# Fitting a minibinder to a MoaF-like domain

How can a helical binder cover exposed hydrophobic side chains while satisfying the charges and backbone groups around them? That is the problem posed by a patch of strands and loops on the MoaF-like domain-containing protein from Conidiobolus coronatus.

The target sequence, possibly one domain of the protein: MKYFLTILFATIFGLSTTVSARLTTNPLIGKTLKFSYPKEGYEYISKYLNETHLEWKILKTPDNQPVRTGTEAYTFRKIAKNIYFISWSEANGTDVIHIIDMNESKIFAHITFKDEQNPDGRRKKLNREGFVIDQT

The starting minibinder, 66 residues long: SRRERRLAKLEEAAEALNAGEYSEETRAAFREFKRVVQDPDATDEEFEAAGDEFKRLVKEEKARNQ

In silico complex, binder last:
């Protein structure tokens, strides 16, 4: 019967969606992570509130600037075992990408923003590397 | 508190690991230290042993690279 192949396809598709759901499970939800960037002198915390929003707070800056906080809509992806991609865009036009390696407690941050000297050109960028501790 | 002190030591270890490139043996010792720090039932002896092993390996690799 021609329809046996249709039934098998639907079964395979169902297994695929189950695997996809597990791969999109975000184990950071409910966690508070402390990020430290010793070369730049920054410290931050992030709390992953739910699947869509995180809250961040600056704990330390190199020039003792006032404490700032924010709430962001983020994108999550597991890219390998205990290694996560997190990204968001801030209202001021800053874009942030985090690669978080919880195996080795490493953080890599890629941050882009407007170049005020060349507003129609390439964006300014910063790359920061440091370490991360789960403080939950 | 005991938990806060153990987290501070793990933070020191993470900073040390971040400051250089280390062998798989040293990275594995860090992962074991992290596991022990995060285990609320780990004894002080287990905590000290795991931390000391990581520090020993870091020190040995830094000496080899001098």
């Amino acid at each position: 019967m021609k329809y046996f192949l249709t039934i098998l396809f639907a079964t395979i598709f169902g297994l695929s969606t189950t695997v996809s759901a597990r791969l999109t499970t975000n184990p950071l939800i409910g966690k508070t992570l402390k990020f430290s960037y010793p070369k730049e002198g920054y410290e931050y915390i992030s709390k992953y509130l739910n699947e869509t929003h995180l809250e961040w707070k600056i704990l330390k800056t190199p020039d003792n600037q006032p404490v700032r906080t924010g709430t962001e809509a983020y994108t999550f992806r597991k890219i390998a075992k205990n290694i996560y991609f997190i990204s968001w865009s801030e209202a001021n036009g800053t874009d942030v990408i985090h690669i978080i390696d919880m195996n080795e407690s490493k953080i890599f941050a890629h941050i882009t923003f407007k170049d005020e000297q060349n507003p129609d050109g390439r964006r300014k960028k910063l790359n920061r590397e440091g370490f991360v501790i789960d403080q939950t | 508190s005991r938990r806060e002190r153990r987290l501070a030591k793990l933070e020191e270890a993470a900073e040390a690991l971040n400051a250089g490139e280390y062998s798989e043996e040293t990275r594995a010792a860090f992962r074991e230290f992290k596991r022990v720090v995060q285990d609320p039932d780990a004894t002080d002896e287990e905590f000290e042993a795991a931390g000391d092993e990581f520090k020993r390996l870091v020190k040995e690799e830094k000496a080899r690279n001098q």

The binder's first helix lies across target F131 and I133, while its second meets the target from M102 to S105. Each candidate edits the running best, initially this starting design, and is compared with it. All structures and outcomes come from computational prediction, and none has been confirmed by experiment.

## Helix 1 and the target's strands

Problem: What happens when R3H and A14L are made together?

Solution: The candidate is predicted to bind far more weakly. Originally, binder R3 hydrogen-bonds to the backbone of target Q135 and T136, and binder A14 rests against target F131. The edited binder cannot be placed reliably, and neither edit can be blamed alone.

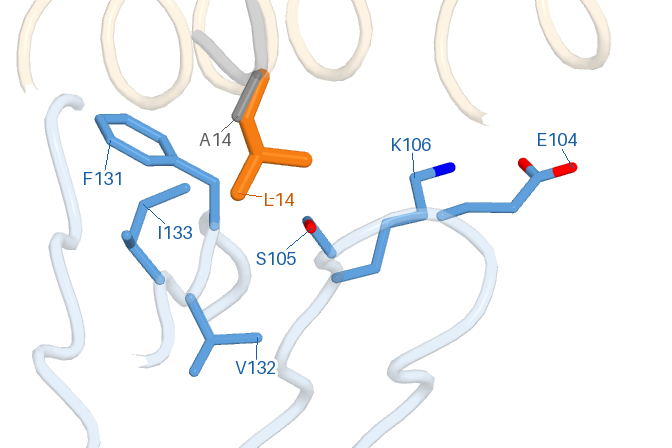
A14L overlaid on the earlier pose near target S105, F131 and I133, with the old side chain gray, the new one orange and target residues blue. The close-ups each come from a single predicted structure, whose polar contacts are dashed; the discussion ignores those that don't recur across predictions.

Problem: How does E11D, a shorter side chain with the same charge, fare?

Solution: It scores far below the running best. Binder E11 forms a salt bridge with target K34 and lies against target F131 and I133. The candidate has no dependable placement, but aspartate may be too short to do both jobs.

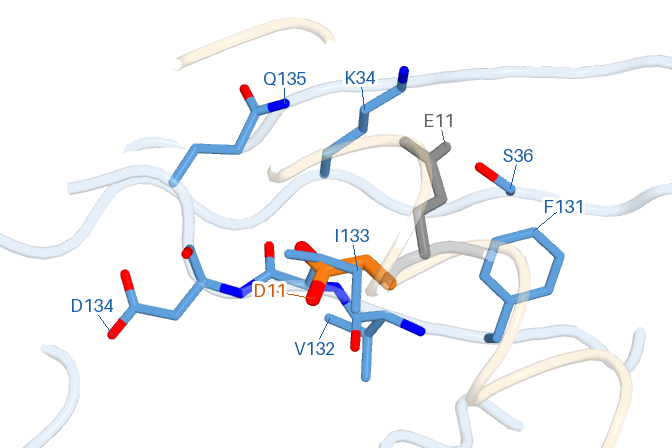
E11D overlaid on the earlier pose, with target K34, F131 and I133.

Problem: What does trimming a leucine with L17A do?

Solution: The candidate comes out far behind in the prediction, with its docking uncertain. Binder L17 only grazes target E104, so direct contacts do not explain the loss.

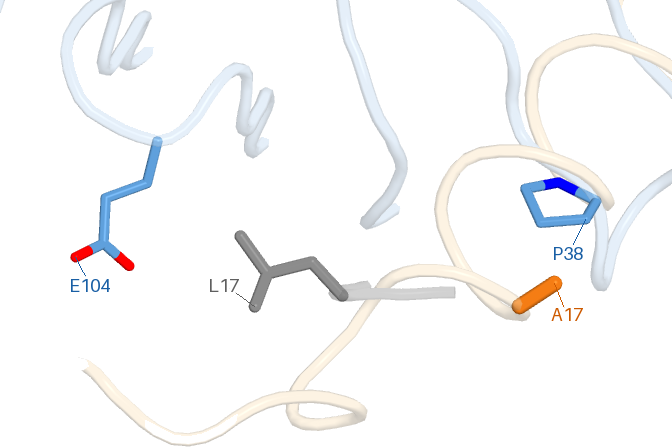
L17A overlaid on the earlier pose, near target P38 and E104.

Problem: Does removing a negative charge with E15M matter?

Solution: Predicted binding is about the same, and the edit is not kept. Methionine leans on target F131 as glutamate does, while binder E11 loses touch with target I133.

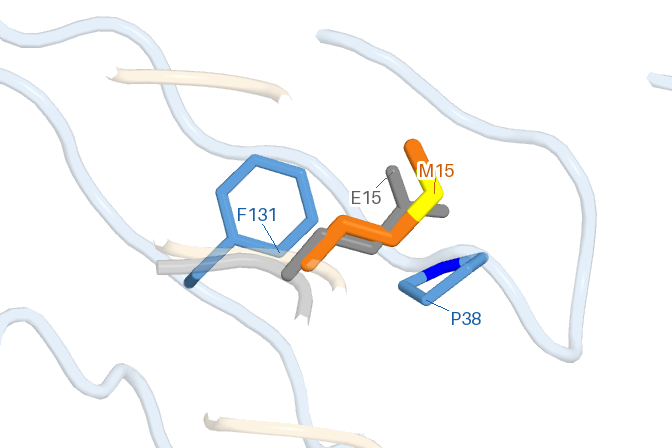
E15M beside target P38 and F131.

Problem: What about A14Q, which introduces a longer, polar side chain?

Solution: It is predicted to bind far worse. Alanine's contact with target F131 gives way to a complex with no trustworthy arrangement. Glutamine may need more room than this spot offers.

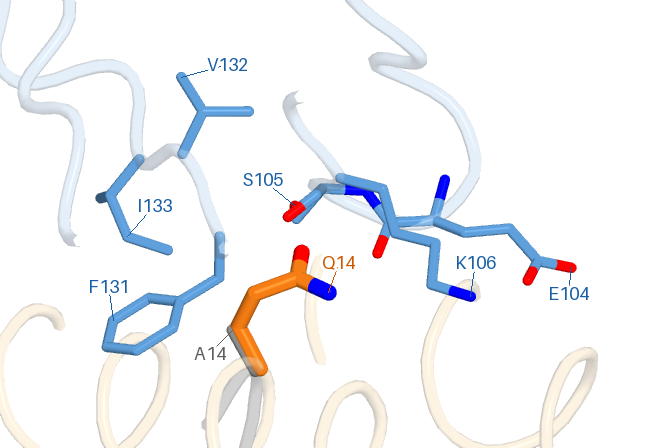
A14Q overlaid on the earlier pose, among target S105, F131 and I133.

Problem: How does reversing a charge with E11R play out?

Solution: The candidate scores far below the running best and finds no convincing placement. Binder E11 sits near both the negative E43 and the positive K34 of the target. Arginine could ease repulsion from the former, but would presumably repel the latter in place of forming a salt bridge.

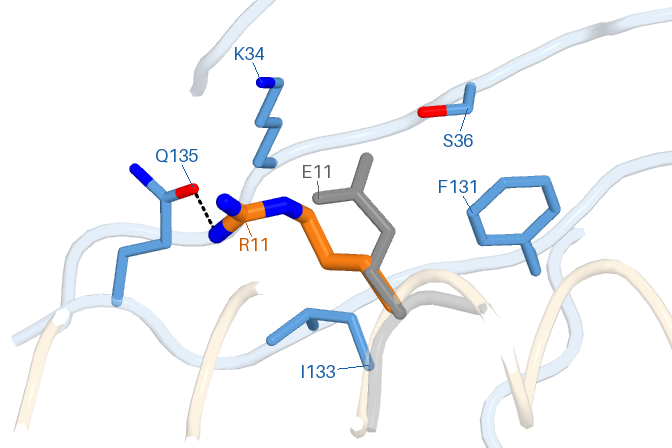
E11R near target K34, F131 and I133.

Problem: What does the same reversal do one helical turn along, as E15R?

Solution: This candidate is predicted to bind more tightly and becomes the running best. Arginine keeps the contact with target F131 and adds a salt bridge to target E43. Meanwhile, binder A14 gains contact with target I133 as binder E11 loses it. Since methionine also touches target F131 without benefit, the new charge pairing is the likely difference.

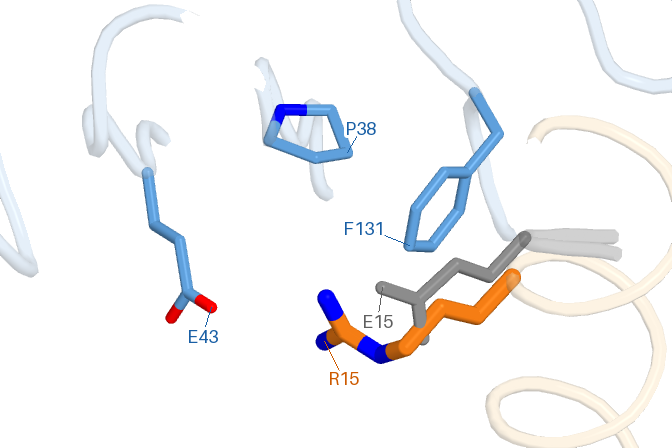
E15R with target P38, E43 and F131.

Problem: With R15 in the binder, what comes of pairing N18F with D52A?

Solution: The pair comes out ahead in the prediction, and both edits carry forward. Binder N18 touches target G130 and F131; phenylalanine keeps these and extends to target P38, K39 and E129, although binder A14 loses target I133. Binder position 52, on helix 3, makes no lasting target contact before or after. The ring's broader coverage is a plausible cause, but no candidate separates the edits.

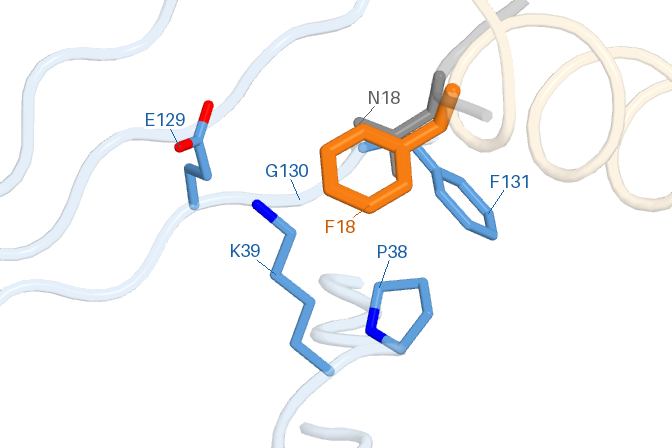
N18F among target P38, K39, E129, G130 and F131.

## Around target I133 and D134

Problem: How does Q38Y, on helix 2, change things?

Solution: It is predicted to bind better and joins the running best. Glutamine only brushes target D134, whereas tyrosine settles against that residue and hydrogen-bonds to its backbone. A broad ring tipped with a hydroxyl seems well suited to providing packing and polar contact together.

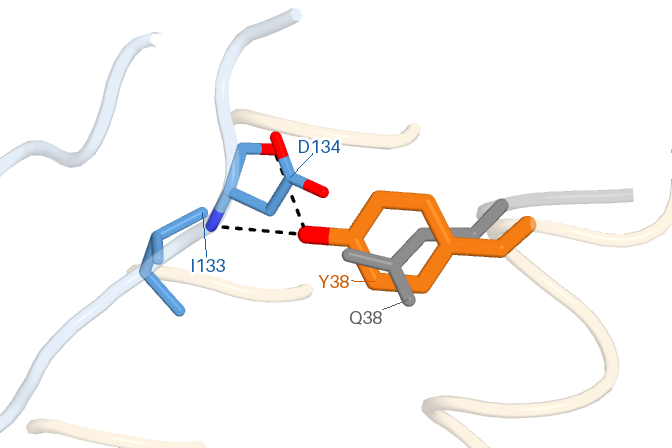
Q38Y beside target I133 and D134.

Problem: What follows when Y38P puts proline at that position?

Solution: The candidate scores below the running best. The packing and hydrogen bond with target D134 disappear, and binder F18 loses target K39. Links regained from binder R3 to target Q135 and from binder R27 to target E104 apparently do not compensate.

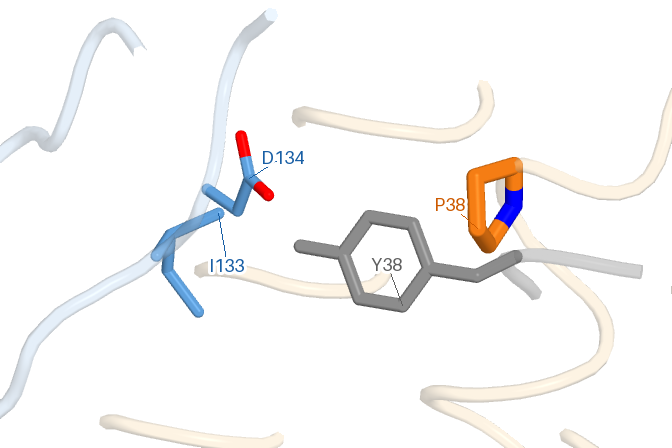
Y38P near target I133 and D134.

Problem: How does A14L fare as the only edit to the running best?

Solution: It is predicted to bind more weakly. Leucine reaches target S105 and I133 as well as F131, but binder L10 loses its packing against target I133, binder E11 against target K34, and binder F18 against target K39. The extra bulk may nudge its neighbours out of position.

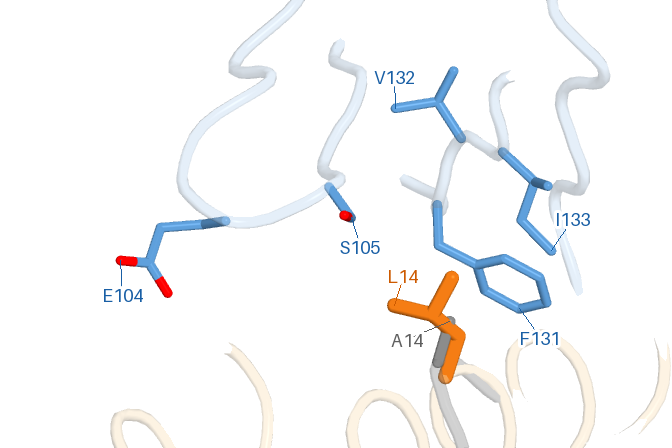
A14L among target S105, F131 and I133.

## Helix 2, from target M102 across to D134

Problem: What is the effect of K34T in the binder?

Solution: The candidate falls far behind in the prediction. Binder K34 hydrogen-bonds to target S105 and to the backbone of target M102 and N103, while threonine merely skims S105. Lysine's long, amine-tipped chain probably reaches oxygen atoms that threonine cannot.

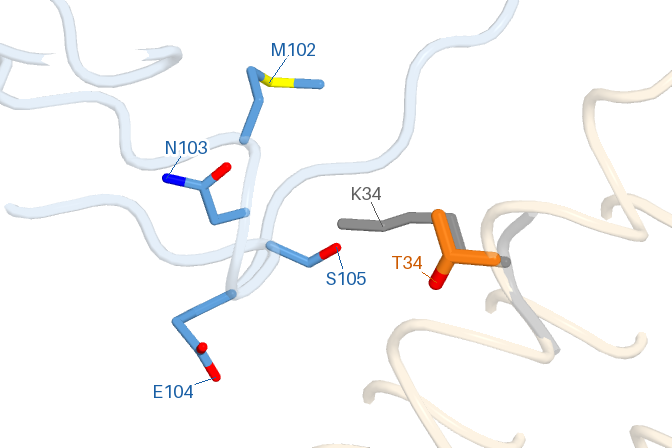
Binder K34T with target M102, N103, E104 and S105.

Problem: What if the binder takes R31Y and K34L together?

Solution: Predicted binding is far worse, and no reliable complex emerges. In the running best, binder R31 forms a salt bridge with target E104, next to the hydrogen bonds from binder K34. Tyrosine lacks the charge and leucine's side chain cannot donate hydrogen bonds, though each edit's share of the loss is unknown.

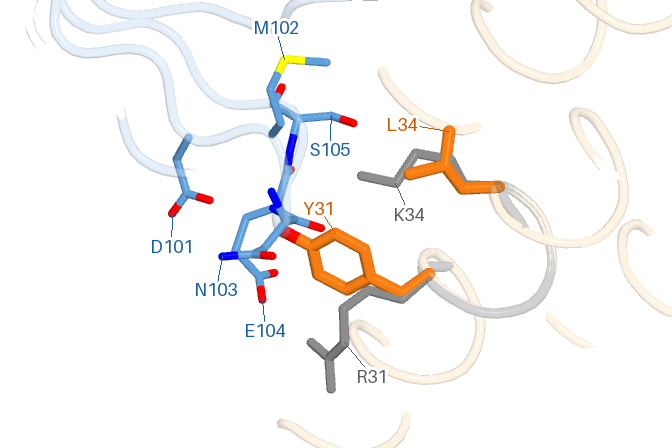
Binder R31Y and K34L overlaid on the earlier pose, along target D101 to S105.

Problem: How does Y38T, which keeps a hydroxyl on a smaller side chain, compare?

Solution: It scores far below the running best. Threonine loses the hold on target D134 and finds no stable replacement, although binder R3 regains a hydrogen bond to the backbone of target Q135. A hydroxyl without tyrosine's reach and surface appears insufficient.

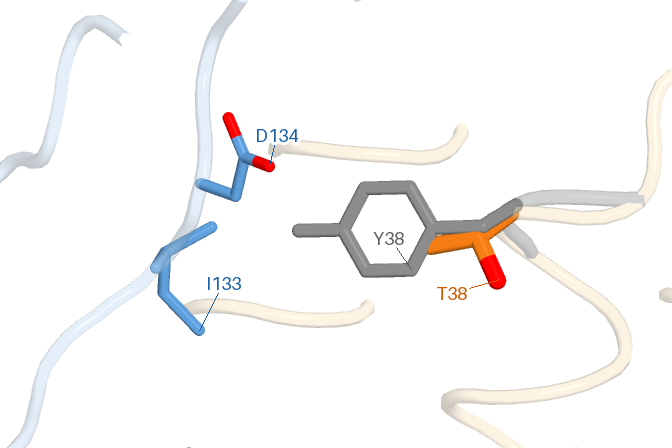
Y38T near target I133 and D134.

## Along the face of helix 1

Problem: What results from combining R3K with E11P?

Solution: The candidate is predicted to bind far more weakly. Lysine preserves the hydrogen bond to the backbone of target T136, but proline gives up the salt bridge with target K34 and scarcely meets target F131 and I133. Binder R15 also loses target E43, and binder F18 loses target K39. Proline may distort the helix, though its effect is not isolated here.

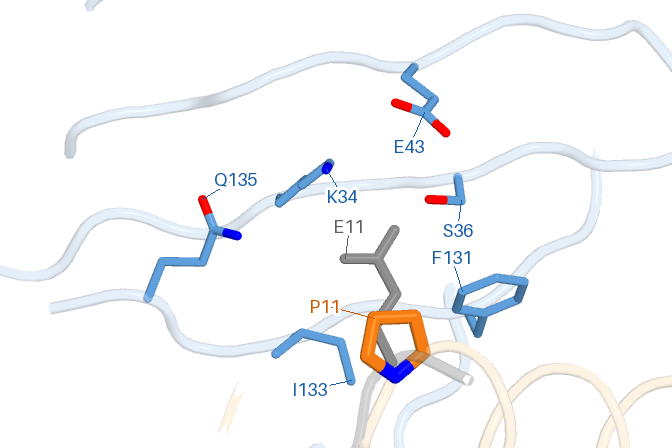
E11P near target K34, E43, F131 and I133.

Problem: How does a flexible hydrophobic side chain fare in A14M?

Solution: It comes out far behind in the prediction. Methionine adds target S105, V132 and I133 to alanine's contact with F131. However, packing is lost between binder L10 and target I133, binder E11 and target K34, and binder F30 and target S105. As with leucine and glutamine, crowding is a reasonable inference.

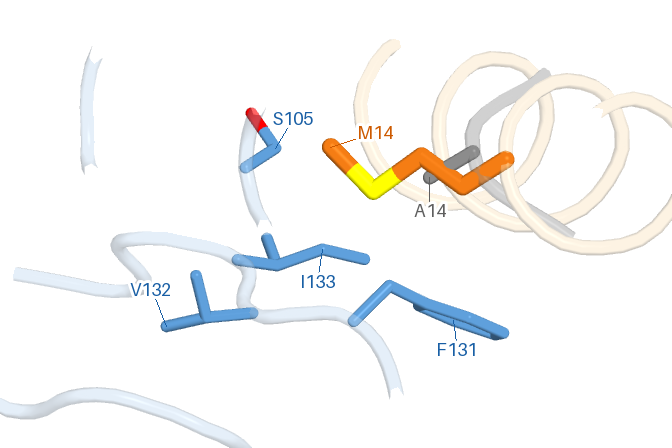
A14M among target S105, F131, V132 and I133.

Problem: What does adding a positive charge with L17R do?

Solution: The candidate is predicted to bind far worse and cannot be positioned with confidence. Binder L17 has no persistent target contact in the running best, so contacts offer no explanation. Taken with L17A, this suggests that leucine may support the binder's own fold.

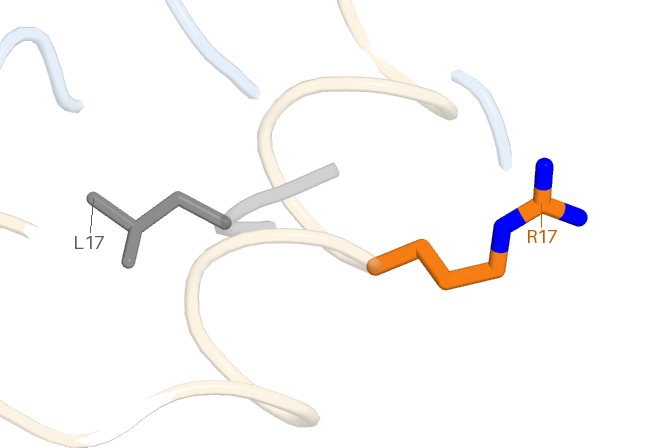
L17R overlaid on the earlier pose, with no target residue close enough to draw.

## The whole interface

The overall best carries E15R, N18F, Q38Y and D52A. It is predicted to bind far better than the starting design, with a confidently modelled interface.

Its sequence: SRRERRLAKLEEAARALFAGEYSEETRAAFREFKRVVYDPDATDEEFEAAGAEFKRLVKEEKARNQ

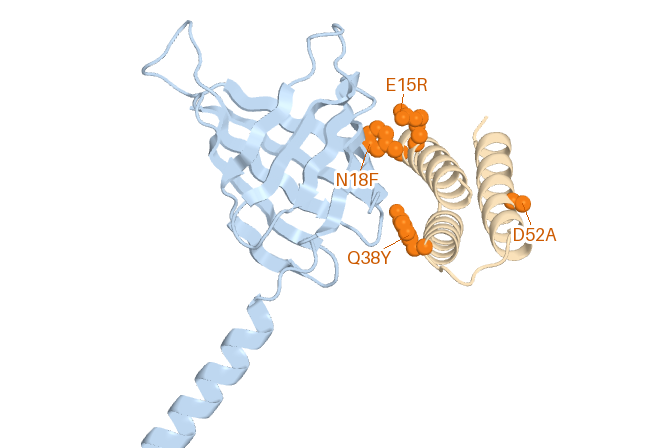
The final complex, with the target pale blue, the binder pale orange and side chains that differ from the start as orange spheres.

On the binder's first helix, the predictions favor covering target F131 and I133 while matching the nearby charges: binder E11 with target K34, and binder R15 with target E43. They favor a small alanine at binder position 14 and retaining leucine at 17. An aromatic ring at 18 covers more of the target, though its predicted benefit is seen only alongside D52A.

On the second helix, they favor long side chains that can hydrogen-bond to the target's backbone: lysine at binder position 34 for target M102 and N103, and tyrosine at 38 for target D134. Binder R31 pairs with target E104, but its importance is not tested alone.

The predictions argue against added bulk at binder position 14, a shorter or positive side chain at 11, and short replacements at 34 or 38. They also suggest judging each edit across the whole interface, since a side chain that gains contacts can cost its neighbours theirs.